The starting design was a 126-residue nanobody that sat against a loop and a neighboring helix of a DksA/TraR C4-type zinc finger domain-containing protein from Rhodospirillales.

Target sequence: MVKQKKFEIHRKKLQCLKQQLLSDSKSTYLTRKPVELDQTTVGRLSRIDALQVQAMQVETERRRKIGLQRIAGALKRLAEETFGDCLICGEKIEVRRLNHDPTVTSCITCARESR

Starting nanobody: QVQLQESGGGLVAAGGSLRLSCAASGNISSIITMGWYRQAPGKERELVASITRLGRTNYADSVKGRFTISRDNAKNTVYLAMASLKPEDTAVYYCAAAARPRLYAFLLPRENVDYWGQGTQVTVSS

Computed backbone of the complex, before any changes:
């Protein structure tokens, strides 16, 4: 009910990042469709370059989806009033970490020990 | 390695109180969360209470308001104060510790328990 004011800056950043990633994903959707290969000899090398560009674009979208999942998790933790708690040890995550990346789930100590 | 030694179990009448102790030794700096599990005859072990290094606690619904977990960091000892005991609290009580930085270690779920004590019997007579 009431901790919403405490993390409002982080909520706004998360919502902004979410909309940015959703917009970027829509703009690349058509380029991620499977490439139909022309079997004529003229353009075969052009088709290989197109497949390489397609693979890069598919990987970029995979990373965006992971980012959206992390953002969704952070927004869920805000709604459940557990945002800012380390998911490993239960202690407060350092504010500097949350300011830098509001999707982090662990404090600096637990992040080090997990590596 | 971490060693956990329980004490304080015994027989008590319904409505009575007991305090369990669990002393930790060895590589205690690795411990993220300590707590208590219990196992009644014919049942699986169930979490009773947990406490983190800095004192964040969690309790099973069946014991909230009756049991209190606490810790003394100078002695590396965790206590379970049990009040208003009922016959259904009868079980072997095990000290447990999580020492790996896994997701949700602070809640001490069964899969995150790295060390167990030998157990102490608590029997609540009607």
């Amino acid at each position: 009910m009431v901790k919403q004011k405490k993390f409002e800056i982080h909520r706004k950043k998360l919502q902004c990042l979410k909309q940015q990633l959703l917009s970027d994903s829509k703009s690349t959707y058509l380029t991620r469709k499977p490439v139909e290969l022309d079997q004529t000899t003229v353009g075969r090398l052009s088709r290989i370059d197109a497949l390489q560009v397609q693979a890069m674009q598919v990987e970029t979208e995979r990373r965006r989806k992971i980012g959206l999942q992390r953002i969704a998790g952070a927004l869920k933790r805000l709604a459940e009033e557990t945002f800012g708690d380390c998911l490993i040890c239960g202690e407060k995550i350092e504010v500097r970490r949350l300011n830098h990346d509001p999707t982090v789930t662990s404090c600096i100590t637990c992040a080090r020990e997990s590596r | 390695q971490v060693q956990l030694q329980e004490s304080g179990g015994g027989l008590v009448a319904a409505g009575g109180s007991l305090r369990l102790s669990c002393a930790a030794s060895g590589n205690i700096s690795s411990i993220i969360t300590m707590g208590w599990y219990r196992q009644a005859p014919g049942k699986e072990r169930e979490l009773v209470a947990s406490i983190t290094r800095l004192g964040r606690t969690n309790y099973a619904d069946s014991v909230k308001g009756r049991f209190t977990i606490s810790r003394d960091n100078a002695k590396n000892t965790v206590y379970l104060a049990m009040a208003s005991l009922k016959p259904e609290d009868t079980a072997v009580y095990y000290c447990a510790a999580a020492a790996r930085p896994r997701l949700y270690a602070f809640l001490l779920p069964r899969e995150n328990v790295d060390y167990w004590g030998q157990g102490t019997q608590v029997t609540v007579s009607s």

With residues numbered sequentially along each chain, the site comprised the target loop from D85 to E91 and the helix bearing E113. In the binder's CDR3, Y104, A105 and F106 formed backbone hydrogen bonds with target L87 and I88, while P101, L103 and F106 supplied packing. In CDR2, T52 and L54 met target E91, and R56 formed a salt bridge with target D85. From CDR1, I32 rested on target C89. All structures and effects were computed rather than measured, with each effect taken from a comparison of predicted interfaces.

The main finding for T52I/F106Y, in the first round, was a stronger predicted interaction, and the variant became the running best. Position 52 exchanged a hydrogen bond to target E91 for packing against G90 and E91, and the binder's L54 gained a backbone hydrogen bond to that glutamate. Y106 covered target L87 to G90 as the phenylalanine had. Because the changes came together, neither could be credited alone.

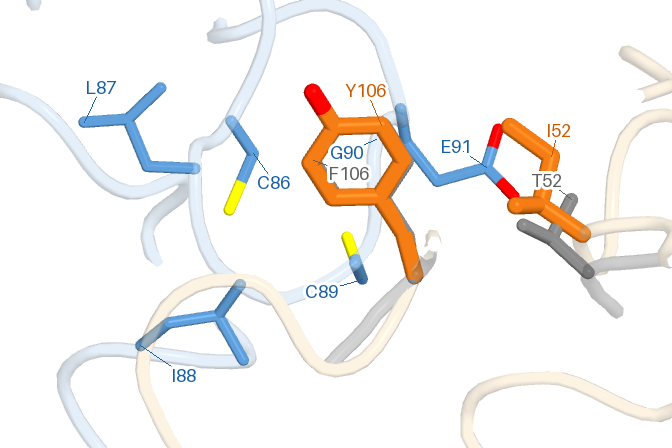
T52I/F106Y beside target residues C86 to E91, with old side chains in gray, new ones in orange and the target's residues in blue. Dashes in these pictures mark polar contacts in a single prediction; the text follows the consensus of the predictions, so the two can differ.

As a result of P101Y in the second round, predicted affinity increased, and the change was carried forward. In the running best, proline had touched only target E113, whereas tyrosine reached I88, C110, E113 and S114. Its broad ring probably helped by spanning the target's loop and helix.

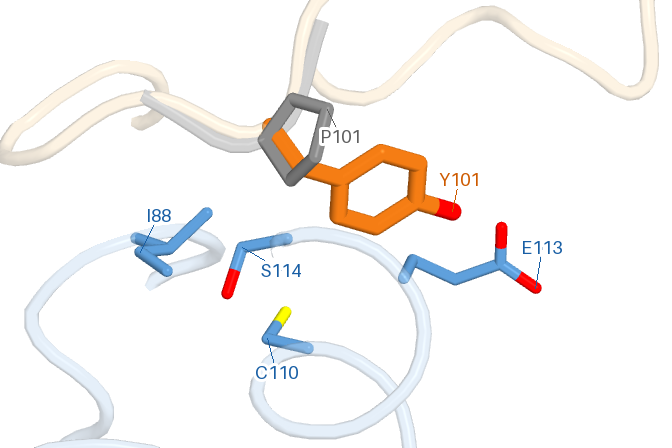
P101Y with target I88, C110, E113 and S114.

The third round's Y101K variant was expected to bind more weakly than the running best. Lysine lost the tyrosine's packing and found no stable partner, suggesting that a slender, flexible chain was a poor substitute for a flat surface.

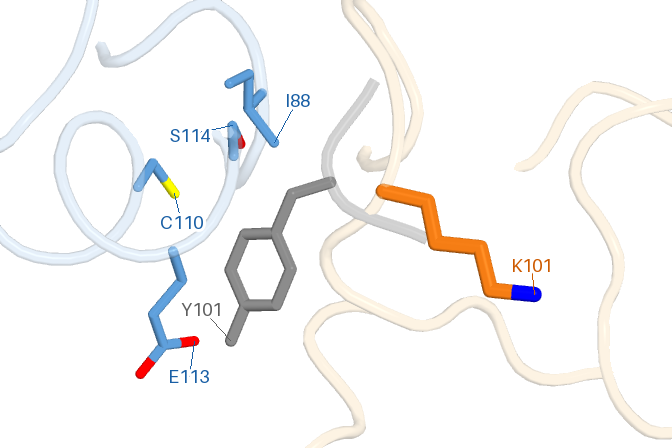
Y101K with target I88, C110, E113 and S114.

The fourth round introduced L54S, whose computed effect on binding was favorable, and serine was retained. Leucine had lain against target E91. Serine kept the backbone hydrogen bond to that residue and added another, its hydroxyl presumably suiting the carboxylate better than a hydrocarbon did.

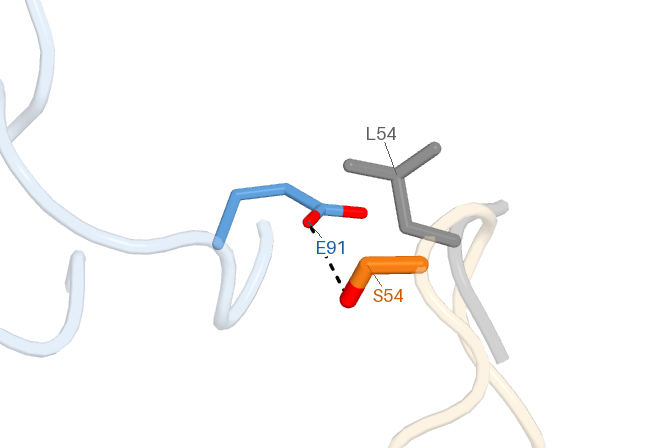
L54S beside target E91.

For the binder carrying I32G, in the fifth round, modelled association was strongly disfavored relative to the running best. Isoleucine had rested on target C89, but the variant could not be placed reliably. Removing the side chain may have loosened CDR1 or deprived neighboring loops of support.

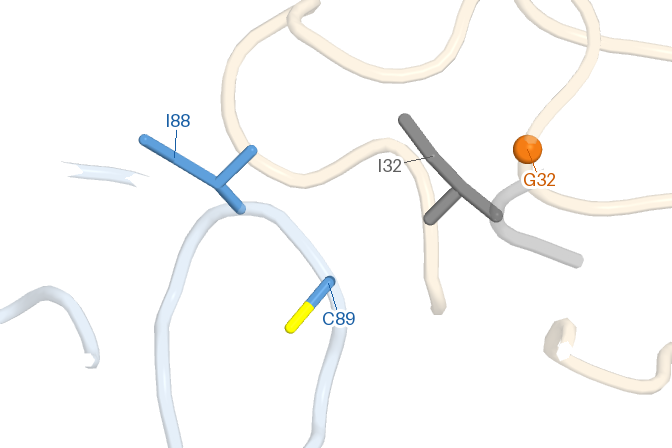
I32G near target I88 and C89.

The S54D variant of the sixth round was predicted to bind worse and was dropped. Aspartate still touched target E91 but lost serine's hydrogen bonds to it. The binder's R53 also lost a backbone hydrogen bond to E91, and I52 its packing there, although Y104 gained contact with target L87. Repulsion between neighboring carboxylates was the likely cause.

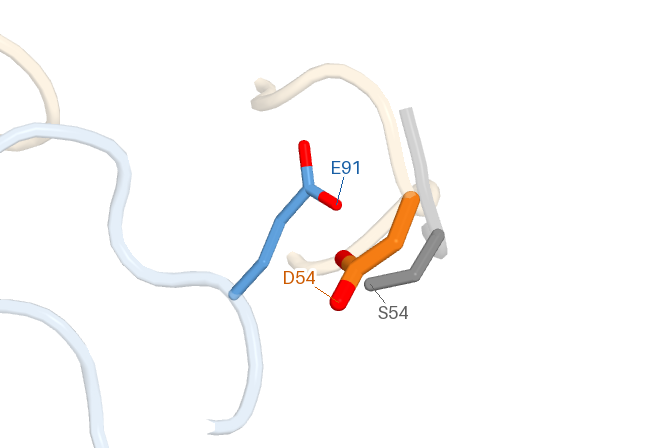
S54D beside target E91.

The point of note about L103P, in the seventh round, was that it left the predicted interaction essentially unchanged, so leucine stayed. Proline lay against target L87 as leucine had, and the binder's Y104 gained packing there too. This contact apparently did not require leucine specifically.

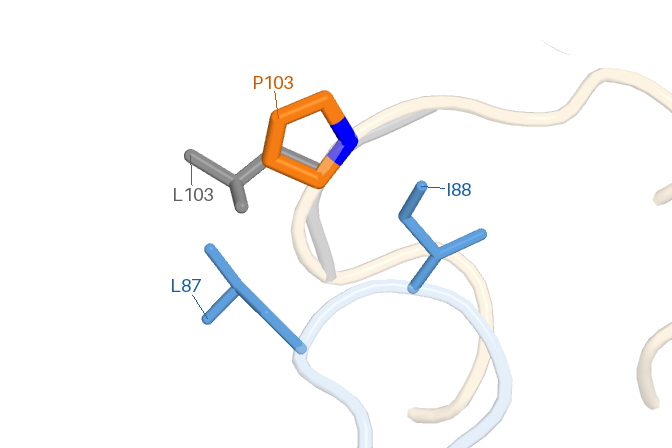
L103P with target L87 and I88.

Following I52Y/Y101V in the eighth round, predicted affinity fell sharply. Y52 met target C89 instead of G90 and E91, while V101 kept target I88 and E113 but lost C110. The binder's R53 and S54 lost their backbone hydrogen bonds to target E91, and I32 left target C89. A new salt bridge from R53 to target E113 and packing of R56 against target G90 did not compensate. A bulky ring at 52 may have displaced CDR2, though the two changes were not separated.

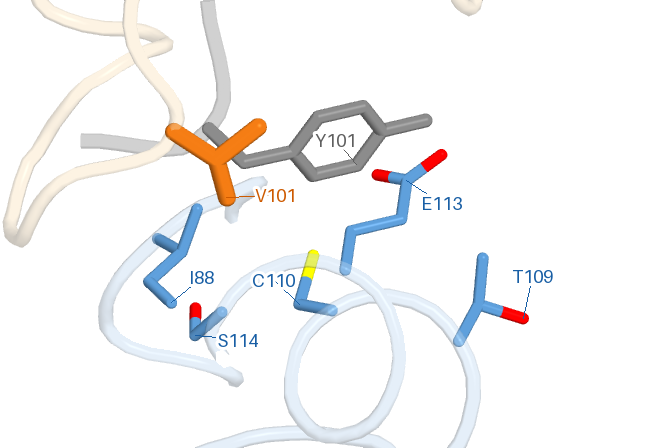
Y101V with target I88, T109, C110, E113 and S114.

The ninth round's R102M variant was expected to bind about as tightly as the running best and was not adopted. Both side chains only grazed target I88, which probably explained why removing the charge mattered so little.

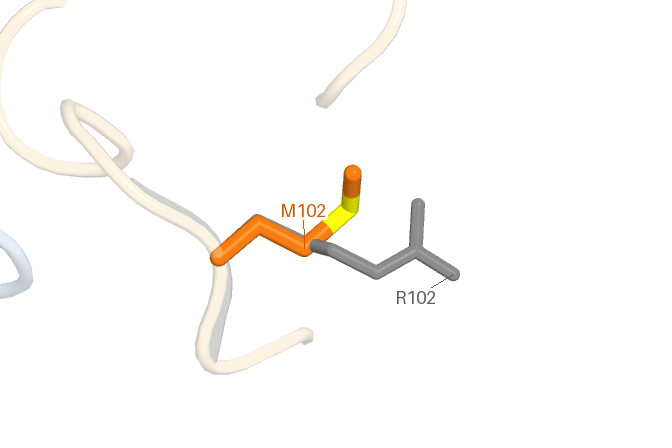
R102M, with no target residue near enough to be drawn.

The tenth round introduced I52M, whose computed effect on binding was strongly unfavorable. Methionine kept contact with target G90 but not E91. The binder also lost the R53 backbone hydrogen bond to target E91 and the R56 salt bridge to target D85. Compact, branched isoleucine thus seemed to hold CDR2 in position for its polar contacts.

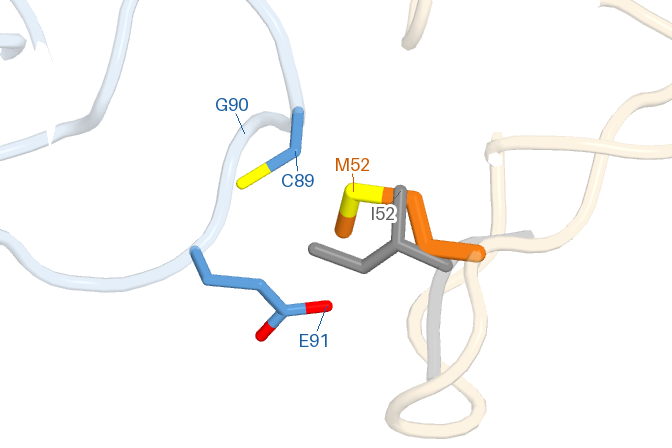
I52M with target C89, G90 and E91.

For the binder carrying I52L/R56N, in the eleventh round, modelled association was less favorable than for the running best. Leucine preserved the packing against target G90 and E91, but asparagine lost arginine's salt bridge to target D85 and its hydrogen bond to the G90 backbone. The shorter, uncharged side chain was a plausible cause, although leucine could also have contributed.

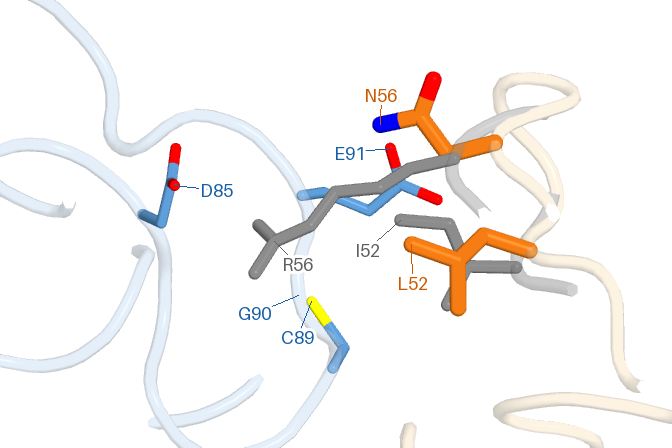
I52L/R56N with target D85, C89, G90 and E91.

The Y106R variant of the twelfth round was predicted to bind far worse and was set aside. Tyrosine had covered target L87 to G90 and shared a backbone hydrogen bond with I88, whereas the arginine variant yielded no dependable binding arrangement. This uncharged stretch, which had accommodated both phenylalanine and tyrosine, appeared to prefer an aromatic ring.

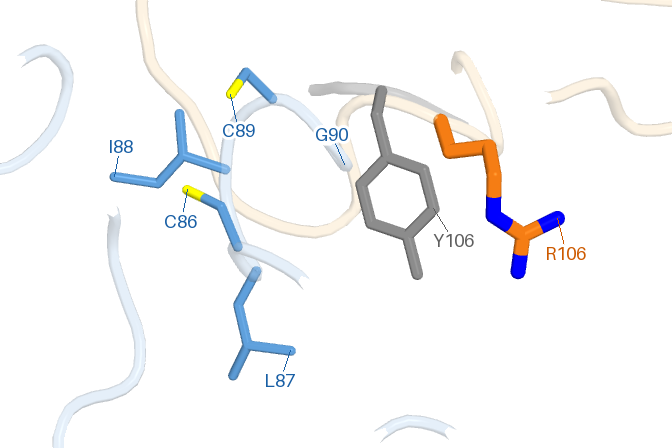
Y106R, overlaid on the earlier design's pose, with target C86 to G90.

The main finding for I52L/L103N, in the thirteenth round, was a weaker predicted interaction. L52 still met target G90 and E91, N103 still met target L87, and the binder's Y104 gained packing on that leucine. The contacts therefore did not explain the loss. Both variants containing I52L had fared worse, but neither isolated it.

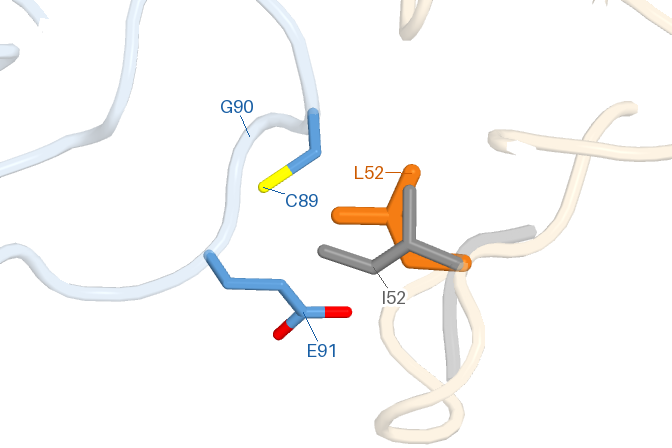
I52L with target C89, G90 and E91.

With Y101R in the fourteenth round, predicted affinity held, and tyrosine remained in place. Arginine reproduced the packing against target I88, C110 and E113, touched S114 and formed a salt bridge with E113. Its flat guanidinium group may have stood in for the ring as lysine could not, although the charge pairing brought no net gain.

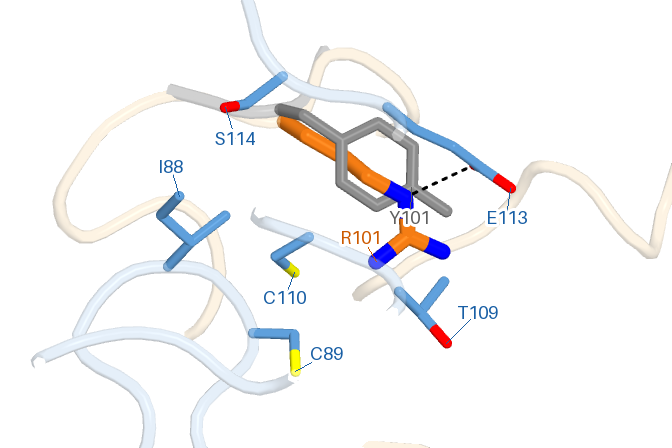
Y101R with target I88, C89, T109, C110, E113 and S114.

The fifteenth round's I32L variant was expected to bind about as tightly as the running best, which kept its isoleucine. Leucine gave up the contact with target C89 and only brushed I88. Taken with the glycine result, this suggested that hydrophobic bulk at 32 mattered more than the particular contact.

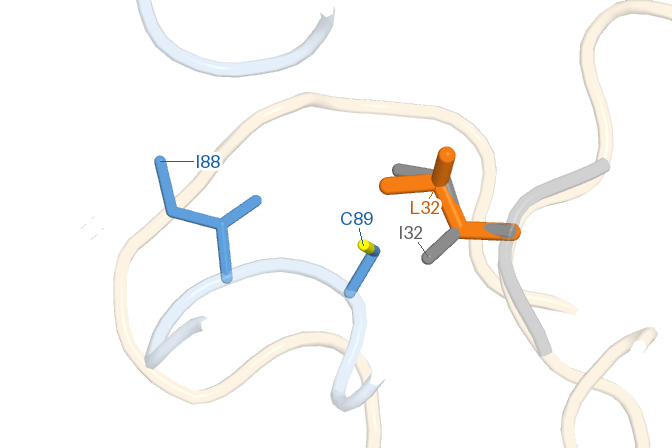
I32L near target I88 and C89.

The sixteenth round introduced Y101K/A105I, whose computed effect on binding was strongly unfavorable. K101 touched target C110 and hydrogen-bonded to the backbone of T109 and R112, but lost I88 and E113. I105 kept its backbone hydrogen bond to target I88 and packed against it, while the binder's Y106 lost its own packing there and R53 lost its backbone bond to target E91. Isoleucine may have crowded Y106, but lysine had already been unfavorable alone.

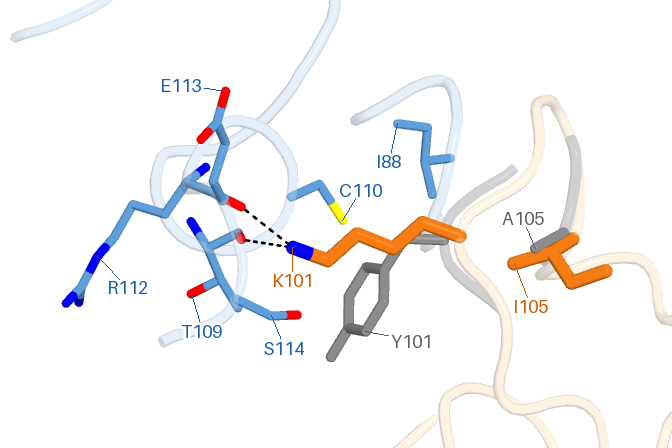
Y101K/A105I with target I88, T109, C110, R112, E113 and S114.

The best design overall was that of the fourth round, T52I/L54S/P101Y/F106Y. It was predicted to bind far better than the starting design, with moderate confidence in the modelled interface.

Final nanobody: QVQLQESGGGLVAAGGSLRLSCAASGNISSIITMGWYRQAPGKERELVASIIRSGRTNYADSVKGRFTISRDNAKNTVYLAMASLKPEDTAVYYCAAAARYRLYAYLLPRENVDYWGQGTQVTVSS

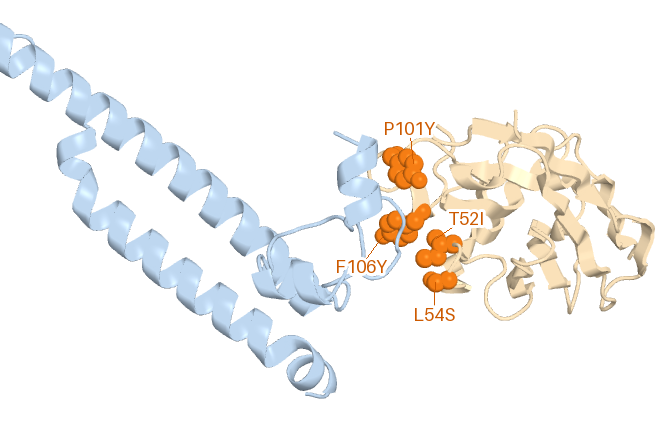
The whole final complex, with the target in pale blue, the binder in pale orange and side chains that differ from the start as orange spheres.

Taken together, the predictions favored a binder whose residues 104 to 106 paired their backbone with target L87 and I88, with an aromatic ring at 106 covering the loop. At 101 they favored a large side chain with a flat group, tyrosine or arginine, reaching from target I88 to the helix. In CDR2, the preferred arrangement had isoleucine at 52 against target G90 and E91, a small hydrogen-bonding serine at 54 beside E91, and arginine at 56 paired with target D85. Position 32 accepted isoleucine or leucine, while 102 tolerated methionine and 103 proline. The predictions argued against glycine at 32, methionine at 52, a negative charge at 54, lysine at 101 and arginine at 106. Leucine or tyrosine at 52, asparagine at 56 or 103, valine at 101 and isoleucine at 105 were less certain liabilities, having appeared only in unfavorable pairs.